Biochemist: The target is a bacterial VOC family protein.

Target sequence: MKNYDNYFLPVDNMEEAKRYYEEILGLKKKFDFSDKGMVAYNIGNEEPAIILKDKNKFENLKPTIWFEVEDVAIFYKEMLNNDIKFLSEPFKIGTGNAVEFEDPFGNRLGVTDYIK

Starting minibinder: QREEEREKLVELMEKLQNEAFLALLEAYQNGEDLREVLEKIKEQIMDELFEQFPELVNEDAFQVSLSRMISQLSKMVNELEEEQEEEEEEEQ

Predicted starting complex, target first:
Amino acid sequence: MKNYDNYFLPVDNMEEAKRYYEEILGLKKKFDFSDKGMVAYNIGNEEPAIILKDKNKFENLKPTIWFEVEDVAIFYKEMLNNDIKFLSEPFKIGTGNAVEFEDPFGNRLGVTDYIK
Amino acid sequence: QREEEREKLVELMEKLQNEAFLALLEAYQNGEDLREVLEKIKEQIMDELFEQFPELVNEDAFQVSLSRMISQLSKMVNELEEEQEEEEEEEQ
């Protein structure tokens, strides 16, 4: 794994969450589509963001950590040999490829690359 | 089919990113406020994505892609603003 990518956090009340992240934590918005149930915050000058998702607009939300890997297809093949159970085969997302899996403890993880 | 829908979303995201790069370059050449133009572009991209792919664009993987695309646009704005500052310093 090369680096952290983006983070997804479910919230119960989007307006309360926006006040907390913006006013208490002092984070700057990367994009604001809270009327669609999502808002993202920058983490300093780094490319990753914290993306809040509204539990009232989406079902089955889990906190999720995404990582950048050099090559998702290689990661997928190597991790299949190590009994990692992916949620799907890799697929294209525009900026690269992506795939999600769960660790043995029930946490959701994702990996993505920059291979078009 | 789901795979076909994903391909169409990817095509739209690539189109929107290319249009955004061109719009920012044009705004720079016209002396516009790049940060203000970027904020309008973000809204336009999301409005179009939600209009055409209201369920698929909400998936975490595509939100990752959107977040990365916005980062690339912000980096372009930072670079263009740095070039403008250098030109102003050289004229003094």

Structural biologist: All structures and binding outcomes here are predictions, with no experiment behind them.

Biochemist: The first variant has alanine in place of both Val10 and Ser65, and asparagine in place of Ser67. On the target, Val10 touches Lys92, Ile93 and Gly94, Ser65 hydrogen-bonds to the Ile93 backbone, and Ser67 to Asn6 and Lys30. What happens?

Structural biologist: Predicted binding is weaker. Asn67 keeps both partners, but the alanines give up the target's Gly94 and the bond to Ile93, probably loosening the hold on that loop.

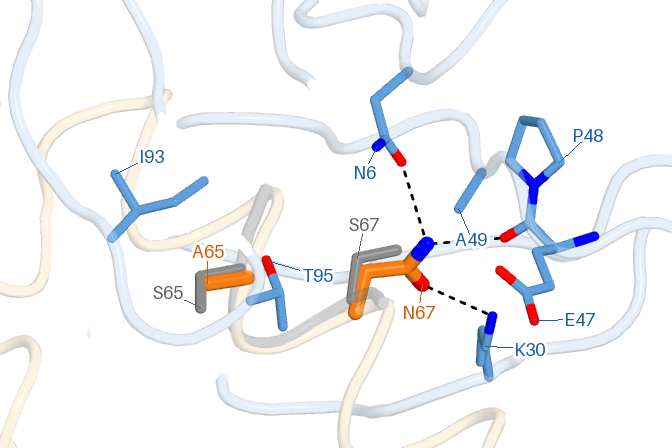
Asparagine in place of Ser67 and alanine in place of Ser65 near target Asn6, Lys30 and Ile93, with old side chains gray, new ones orange and target residues blue. In every panel, a dashed line is a polar contact in that particular model; the discussion ignores those that don't recur across predictions.

Biochemist: What about valine in place of Glu43, phenylalanine in place of Val64 and glutamate in place of Ile70? Glu43 grazes target Phe33, Val64 sits against Phe8 and Trp66, and Ile70 against Lys30 and Phe31.

Structural biologist: Predicted binding is much weaker, and no reliable pose emerges. Crowding at binder position 64 or a charge at the hydrophobic position 70 could be responsible.

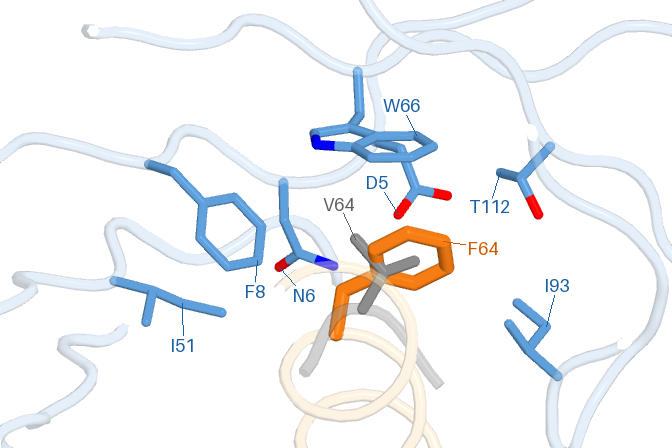
Phenylalanine in place of Val64, with target Phe8, Trp66 and Ile93.

Biochemist: Take leucine in place of both Asp60 and Val64, with proline in place of Ser71. Asp60 forms a salt bridge with target Lys53 but lies near Glu100, Val64 meets the aromatic pair Phe8 and Trp66, and Ser71 bonds to Lys30.

Structural biologist: Predicted binding drops sharply, again without a trustworthy pose. Leucine cannot form a salt bridge, and proline may distort the binder's fourth helix.

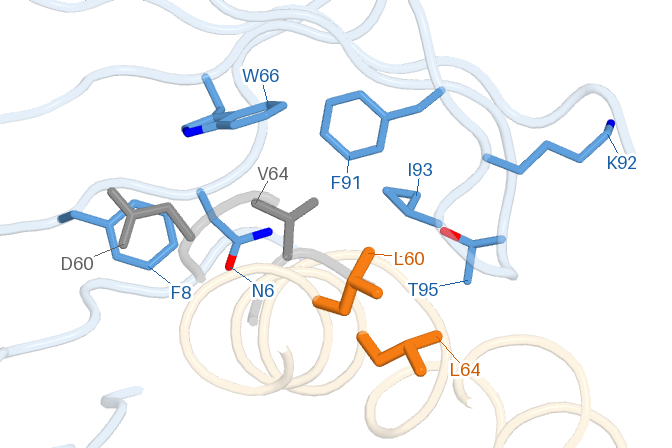
Leucine in place of Asp60 and Val64, overlaid on the parent's pose near target Phe8 and Trp66.

Biochemist: And phenylalanine in place of Val57, aspartate in place of Asn58 and leucine in place of Gln63? Val57 has no steady partner, Asn58 contacts target Lys53 and Phe58, and Gln63 lies against Phe8 and Met38.

Structural biologist: Predicted binding is stronger, and this becomes the parent sequence. Phe57 reaches target Met38 and bonds to Lys53 through its backbone, while Leu63 adds Ile51 and Lys53 to its neighbours. Asp58 makes little contact. Covering this largely hydrophobic patch probably helps, though no mutation is isolated.

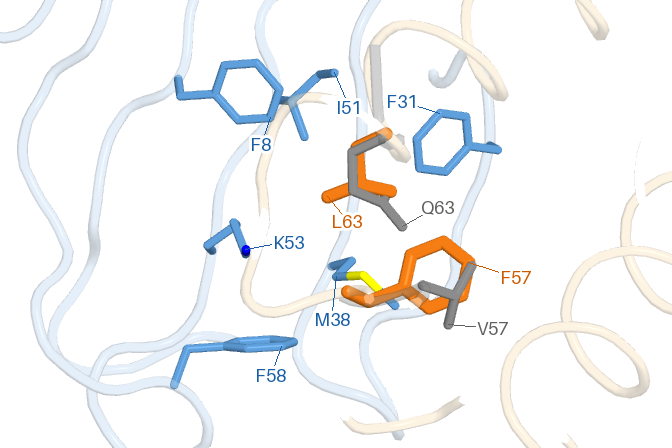
Leucine in place of Gln63 and phenylalanine in place of Val57, with target Phe8, Met38, Ile51 and Lys53.

Biochemist: How about arginine in place of Glu5, which has no lasting contact, and leucine in place of Met46, which rests on target Phe33 and Met38?

Structural biologist: Predicted binding is essentially unchanged, so the parent sequence stays. Arg5 finds no partner either, and Leu46 trades target Met38 for Phe31, apparently an even hydrophobic exchange.

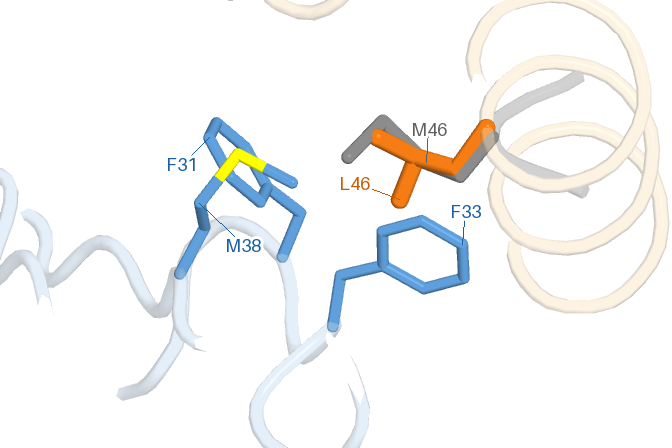
Leucine in place of Met46, with target Phe31, Phe33 and Met38.

Biochemist: Consider proline in place of Lys42, glutamine in place of Phe57 and arginine in place of Ser71. Lys42 bonds to the target's Lys30 backbone, Phe57 covers Met38, and Ser71 contacts Lys30 and Glu47.

Structural biologist: Predicted binding is greatly reduced. Arg71 gains a salt bridge with target Glu47 and a bond to Tyr114, but both mutated Lys30 partners lose their bonds to it, and Gln57 loses contact. Lost packing and a proline in the second helix may outweigh the gains.

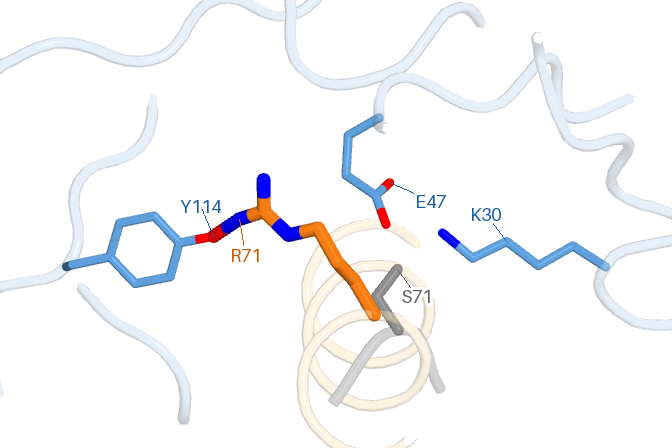
Arginine in place of Ser71, with target Lys30, Glu47 and Tyr114.

Biochemist: Suppose we have tyrosine in place of Val64, beside target Phe8 and Trp66, and threonine in place of Ser67, which bonds to Asn6 and Lys30?

Structural biologist: That gives far weaker predicted binding. Tyr64 bonds to target Asp5 but leaves Trp66, and Thr67 swaps its hydrogen bonds for contact with Phe31 and Ile51. Binder Ser65 also loses its bond to target Ile93, suggesting that the bulk shifts the helix.

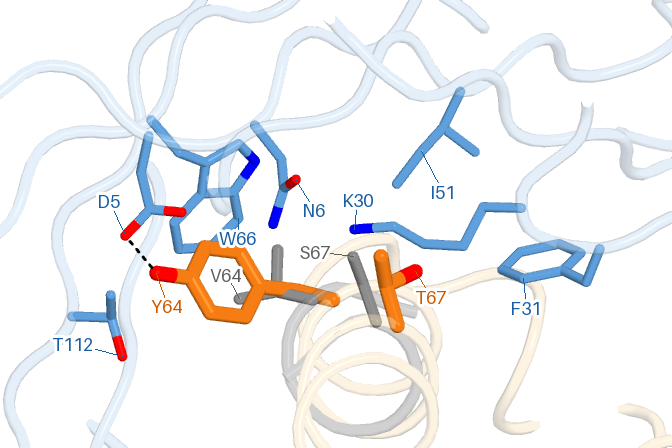
Tyrosine in place of Val64 and threonine in place of Ser67, with target Asp5, Asn6, Lys30 and Trp66.

Biochemist: What of aspartate in place of Lys42 and phenylalanine in place of Met46? Those currently meet the target's Lys30 backbone and its Phe33 and Met38, respectively.

Structural biologist: Predicted binding is about the same, and neither mutation is kept. Phe46 retains both neighbours and adds target Lys36, while Asp42 loses the backbone bond, which seems dispensable here.

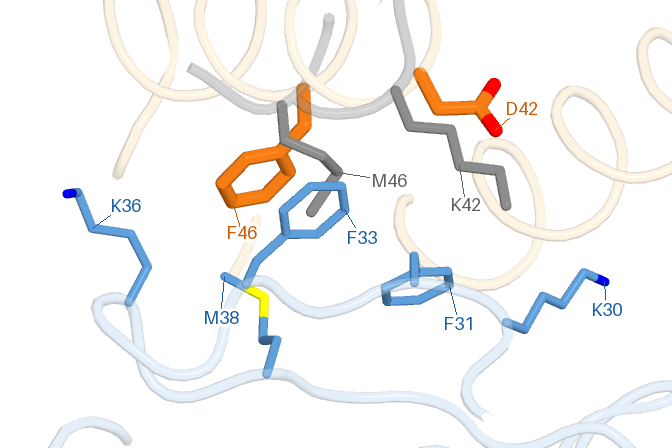
Phenylalanine in place of Met46 and aspartate in place of Lys42, with target Lys30, Phe33, Lys36 and Met38.

Biochemist: Next is valine in place of Phe50, which lies on target Lys36 and Met38, with glutamate in place of Asp60, the partner of target Lys53.

Structural biologist: Predicted binding is reduced. Val50 no longer reaches target Met38. Glu60 bonds to target Thr64 and Trp66 but loses Lys53 and remains near Glu100, so its negative charge may be poorly compensated.

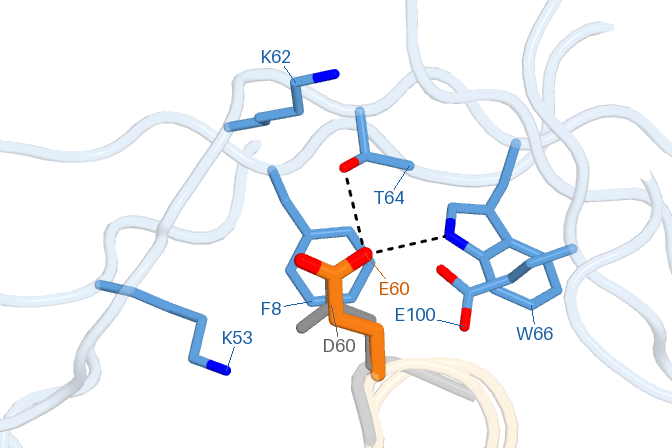
Glutamate in place of Asp60, with target Lys53, Thr64, Trp66 and Glu100.

Biochemist: And asparagine in place of Asp60, with lysine in place of Arg68? Asp60 sits between target Lys53 and Glu100. Arg68 pairs with Asp5 and bonds to Thr95, Thr112, Tyr114 and the Asp113 backbone.

Structural biologist: Predicted binding is improved, and both mutations enter the parent sequence. Asn60 hydrogen-bonds to target Lys53 and Glu100 alike, and packs against Phe8 and Trp66. Lys68 keeps Asp5 and Tyr114 but sheds the other bonds. Relief of charge repulsion is a plausible reason, although the mutations come together.

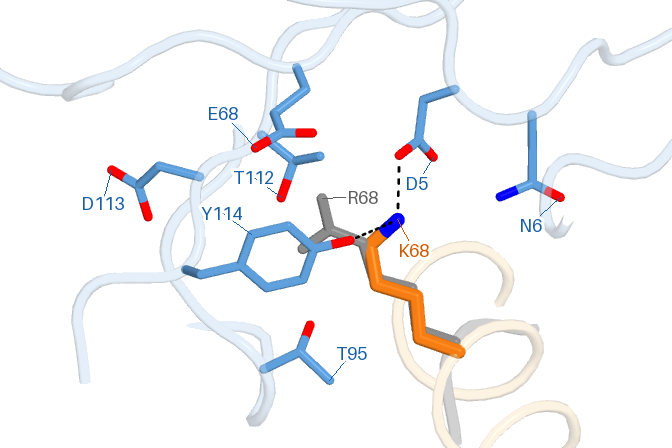
Lysine in place of Arg68, with target Asp5, Thr95, Thr112 and Tyr114.

Biochemist: Now take isoleucine in place of both Glu43 and Met46, and glutamine in place of Asn60. Glu43 brushes target Phe33, Met46 touches Phe33, Lys36 and Met38, and Asn60 links Lys53 with Glu100.

Structural biologist: Predicted binding is much reduced. Ile43 has no stable contact, Ile46 shifts to target Phe31 and Phe33, and Gln60 bonds to Thr64 and Glu100 but misses Lys53. Like glutamate, glutamine may be too long here.

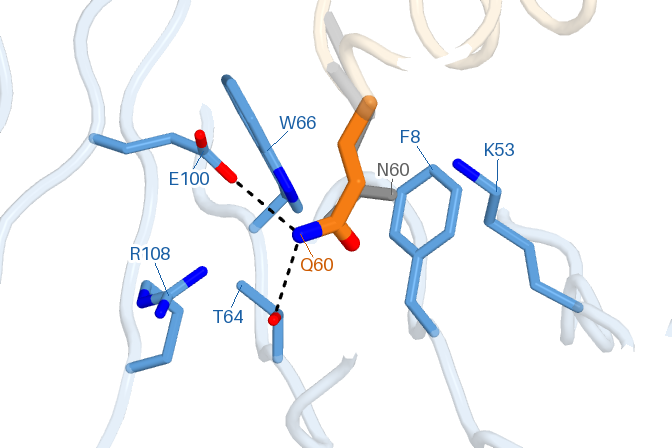
Glutamine in place of Asn60, with target Lys53, Thr64 and Glu100.

Biochemist: What about isoleucine in place of Ala61, against target Trp66 and Phe91, and leucine in place of Lys68, which pairs with Asp5?

Structural biologist: Predicted binding is far weaker, with no dependable placement of the binder. Isoleucine may not fit against the rings, and leucine offers that aspartate no countercharge.

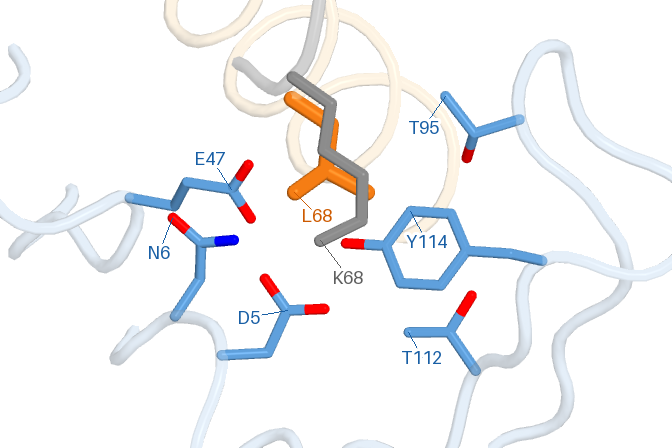
Leucine in place of Lys68, with target Asp5, Thr95 and Tyr114.

Biochemist: Consider glutamine in place of Arg6, alanine in place of Val10 and tyrosine in place of Phe50. On the target, Arg6 touches Phe91, Val10 touches Ile93 and Gly94, and Phe50 touches Lys36 and Met38.

Structural biologist: Predicted binding weakens. Gln6 keeps target Phe91, but Ala10 trades Gly94 for Lys92 and Tyr50 loses Met38. Poorer packing may outweigh new polar contacts elsewhere.

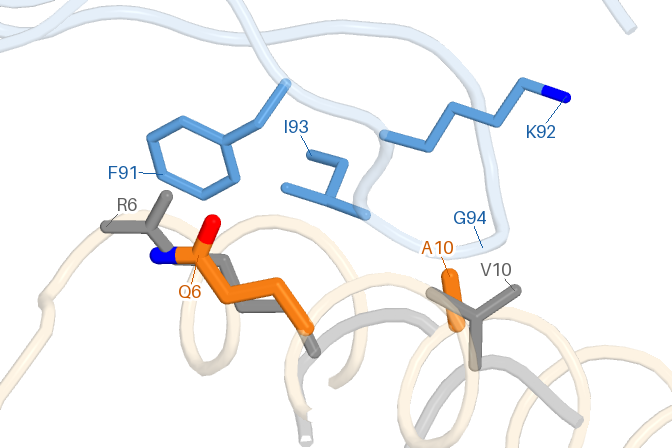
Alanine in place of Val10 and glutamine in place of Arg6, with target Phe91 through Gly94.

Biochemist: How does lysine in place of Glu3 fare, alongside aspartate in place of Ser71? Glu3 skims target Phe91, and Ser71 bonds to Lys30 beside Glu47.

Structural biologist: Predicted binding hardly changes, so the parent sequence stands. Lys3 has no steady contact. Asp71 forms a salt bridge with target Lys30, perhaps offset by repulsion from Glu47.

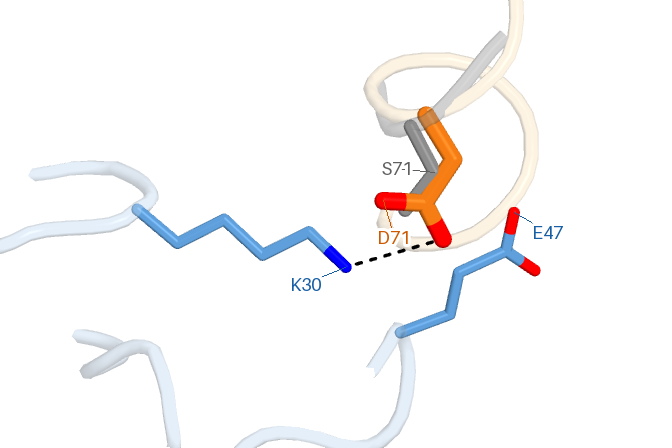
Aspartate in place of Ser71, with target Lys30 and Glu47.

Biochemist: And arginine in place of Phe50, isoleucine in place of Val64 and glycine in place of Ser67? Phe50 covers target Lys36 and Met38, Val64 meets Phe8, Trp66 and Ile93, and Ser67 bonds to Asn6 and Lys30.

Structural biologist: Predicted binding falls steeply. Arg50 pairs with target Asp35 but leaves Met38, Ile64 exchanges Ile93 for Asn6, and Gly67 keeps only a backbone bond to Lys30. Glycine may also destabilize the helix.

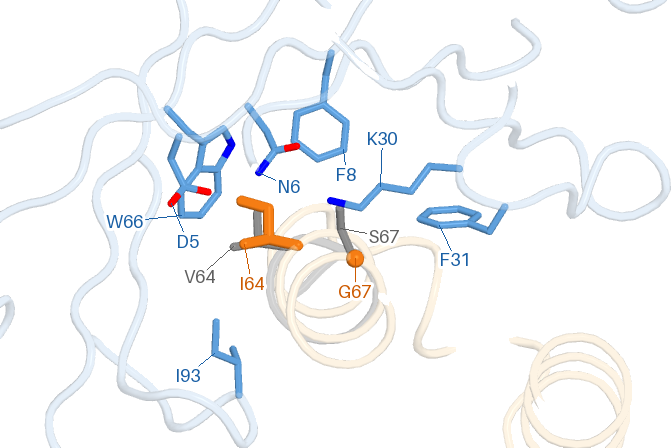
Isoleucine in place of Val64 and glycine in place of Ser67, with target Asn6, Phe8, Lys30 and Trp66.

Biochemist: What if tyrosine in place of Phe50, by target Lys36 and Met38, accompanies lysine in place of Leu63, which nestles among Phe8, Phe31, Met38, Ile51 and Lys53?

Structural biologist: Predicted binding is much weaker. Tyr50 again loses target Met38, while Lys63 loses Phe31 and Ile51 and brings a positive charge beside Lys53. The larger drop than with the earlier Tyr50 variant suggests that this patch tolerates lysine poorly.

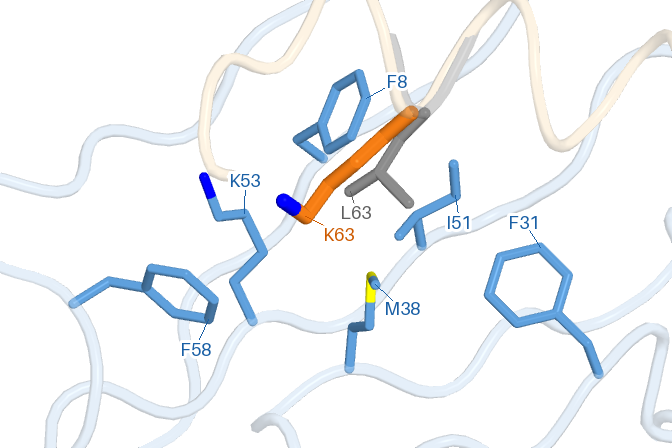
Lysine in place of Leu63, with target Phe8, Met38, Ile51 and Lys53.

Biochemist: Take tyrosine in place of Asp47, which pairs with target Lys36 near Asp35, and tryptophan in place of Phe62, against Phe91 and Ile93.

Structural biologist: Predicted binding is roughly unchanged, and neither mutation carries forward. Tyr47 rests on target Phe33 and bonds to Asp35, perhaps compensating for the lost salt bridge. Trp62 keeps the same neighbours.

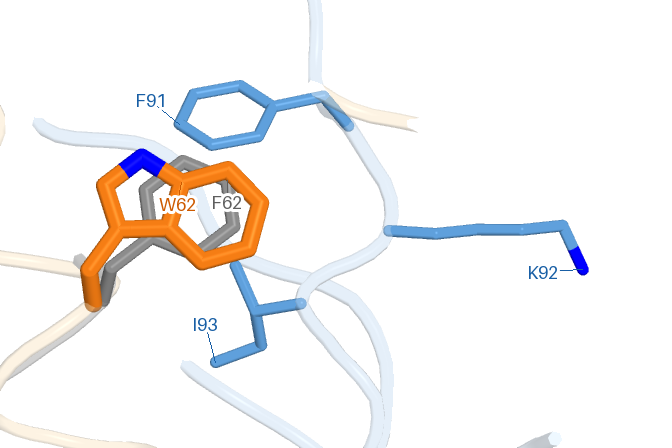
Tryptophan in place of Phe62, with target Phe91, Lys92 and Ile93.

Biochemist: And leucine in place of Phe50, isoleucine in place of Phe57 and glutamine in place of Ser71? Both rings touch target Met38, and Ser71 contacts Lys30 and Glu47.

Structural biologist: Predicted binding is sharply reduced. Gln71 preserves those contacts, but Leu50 leaves target Met38 and Ile57 only brushes it. Losing the aromatic cover is the likelier cause.

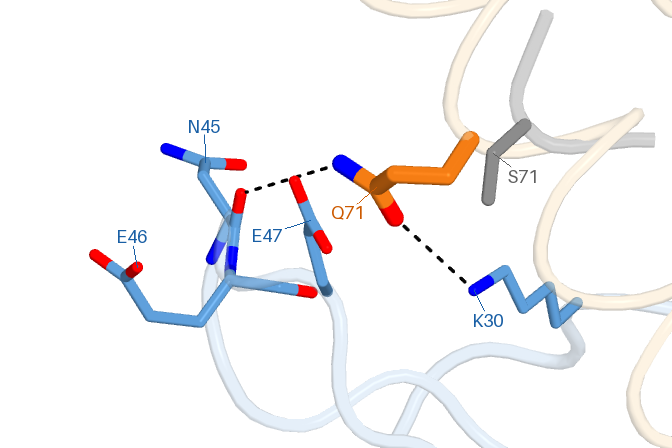
Glutamine in place of Ser71, with target Lys30 and Glu47.

Biochemist: Which design comes out best?

Structural biologist: The parent sequence carrying Phe57, Asp58, Asn60, Leu63 and Lys68. Its predicted binding is far stronger than the starting design's, with a confidently modelled interface.

Final sequence: QREEEREKLVELMEKLQNEAFLALLEAYQNGEDLREVLEKIKEQIMDELFEQFPELFDENAFLVSLSKMISQLSKMVNELEEEQEEEEEEEQ

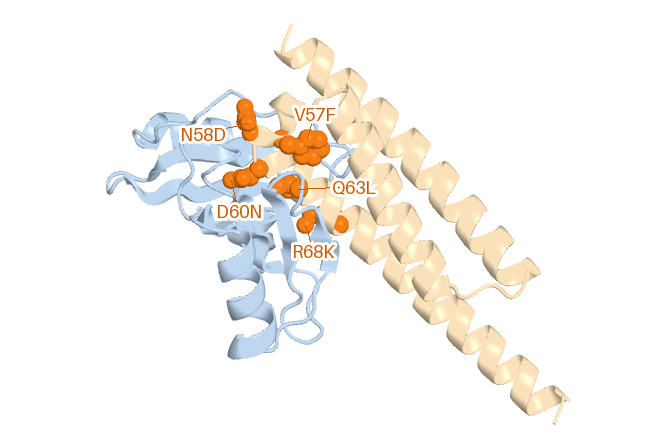
The final complex, with the target pale blue, the binder pale orange and side chains that differ from the start as orange spheres.

Biochemist: So what does this target want from a binder?

Structural biologist: The predictions favor hydrophobic cover of its strands, carried mainly by the binder's fourth helix. That means Leu63 against target Phe8 and Ile51, compact Ala61 and Val64 by Trp66, an aromatic at binder position 62 by Phe91, and Ile70 on Phe31. From neighbouring helices, Phe50 and Phe57 cover target Met38.

They also favor short polar side chains: Asn60 between target Lys53 and Glu100, Ser65 at the Ile93 backbone, and Ser67 and Ser71 by Lys30. Binder position 68 suits a positive charge facing target Asp5, while positions 46 and 47 allow some variety.

Since every variant combines mutations, individual effects remain inferences. Still, the predictions argue against enlarging binder positions 61 or 64, lengthening 60, putting lysine at 63, replacing either phenylalanine over target Met38, or adding proline or glycine to the contacting helices.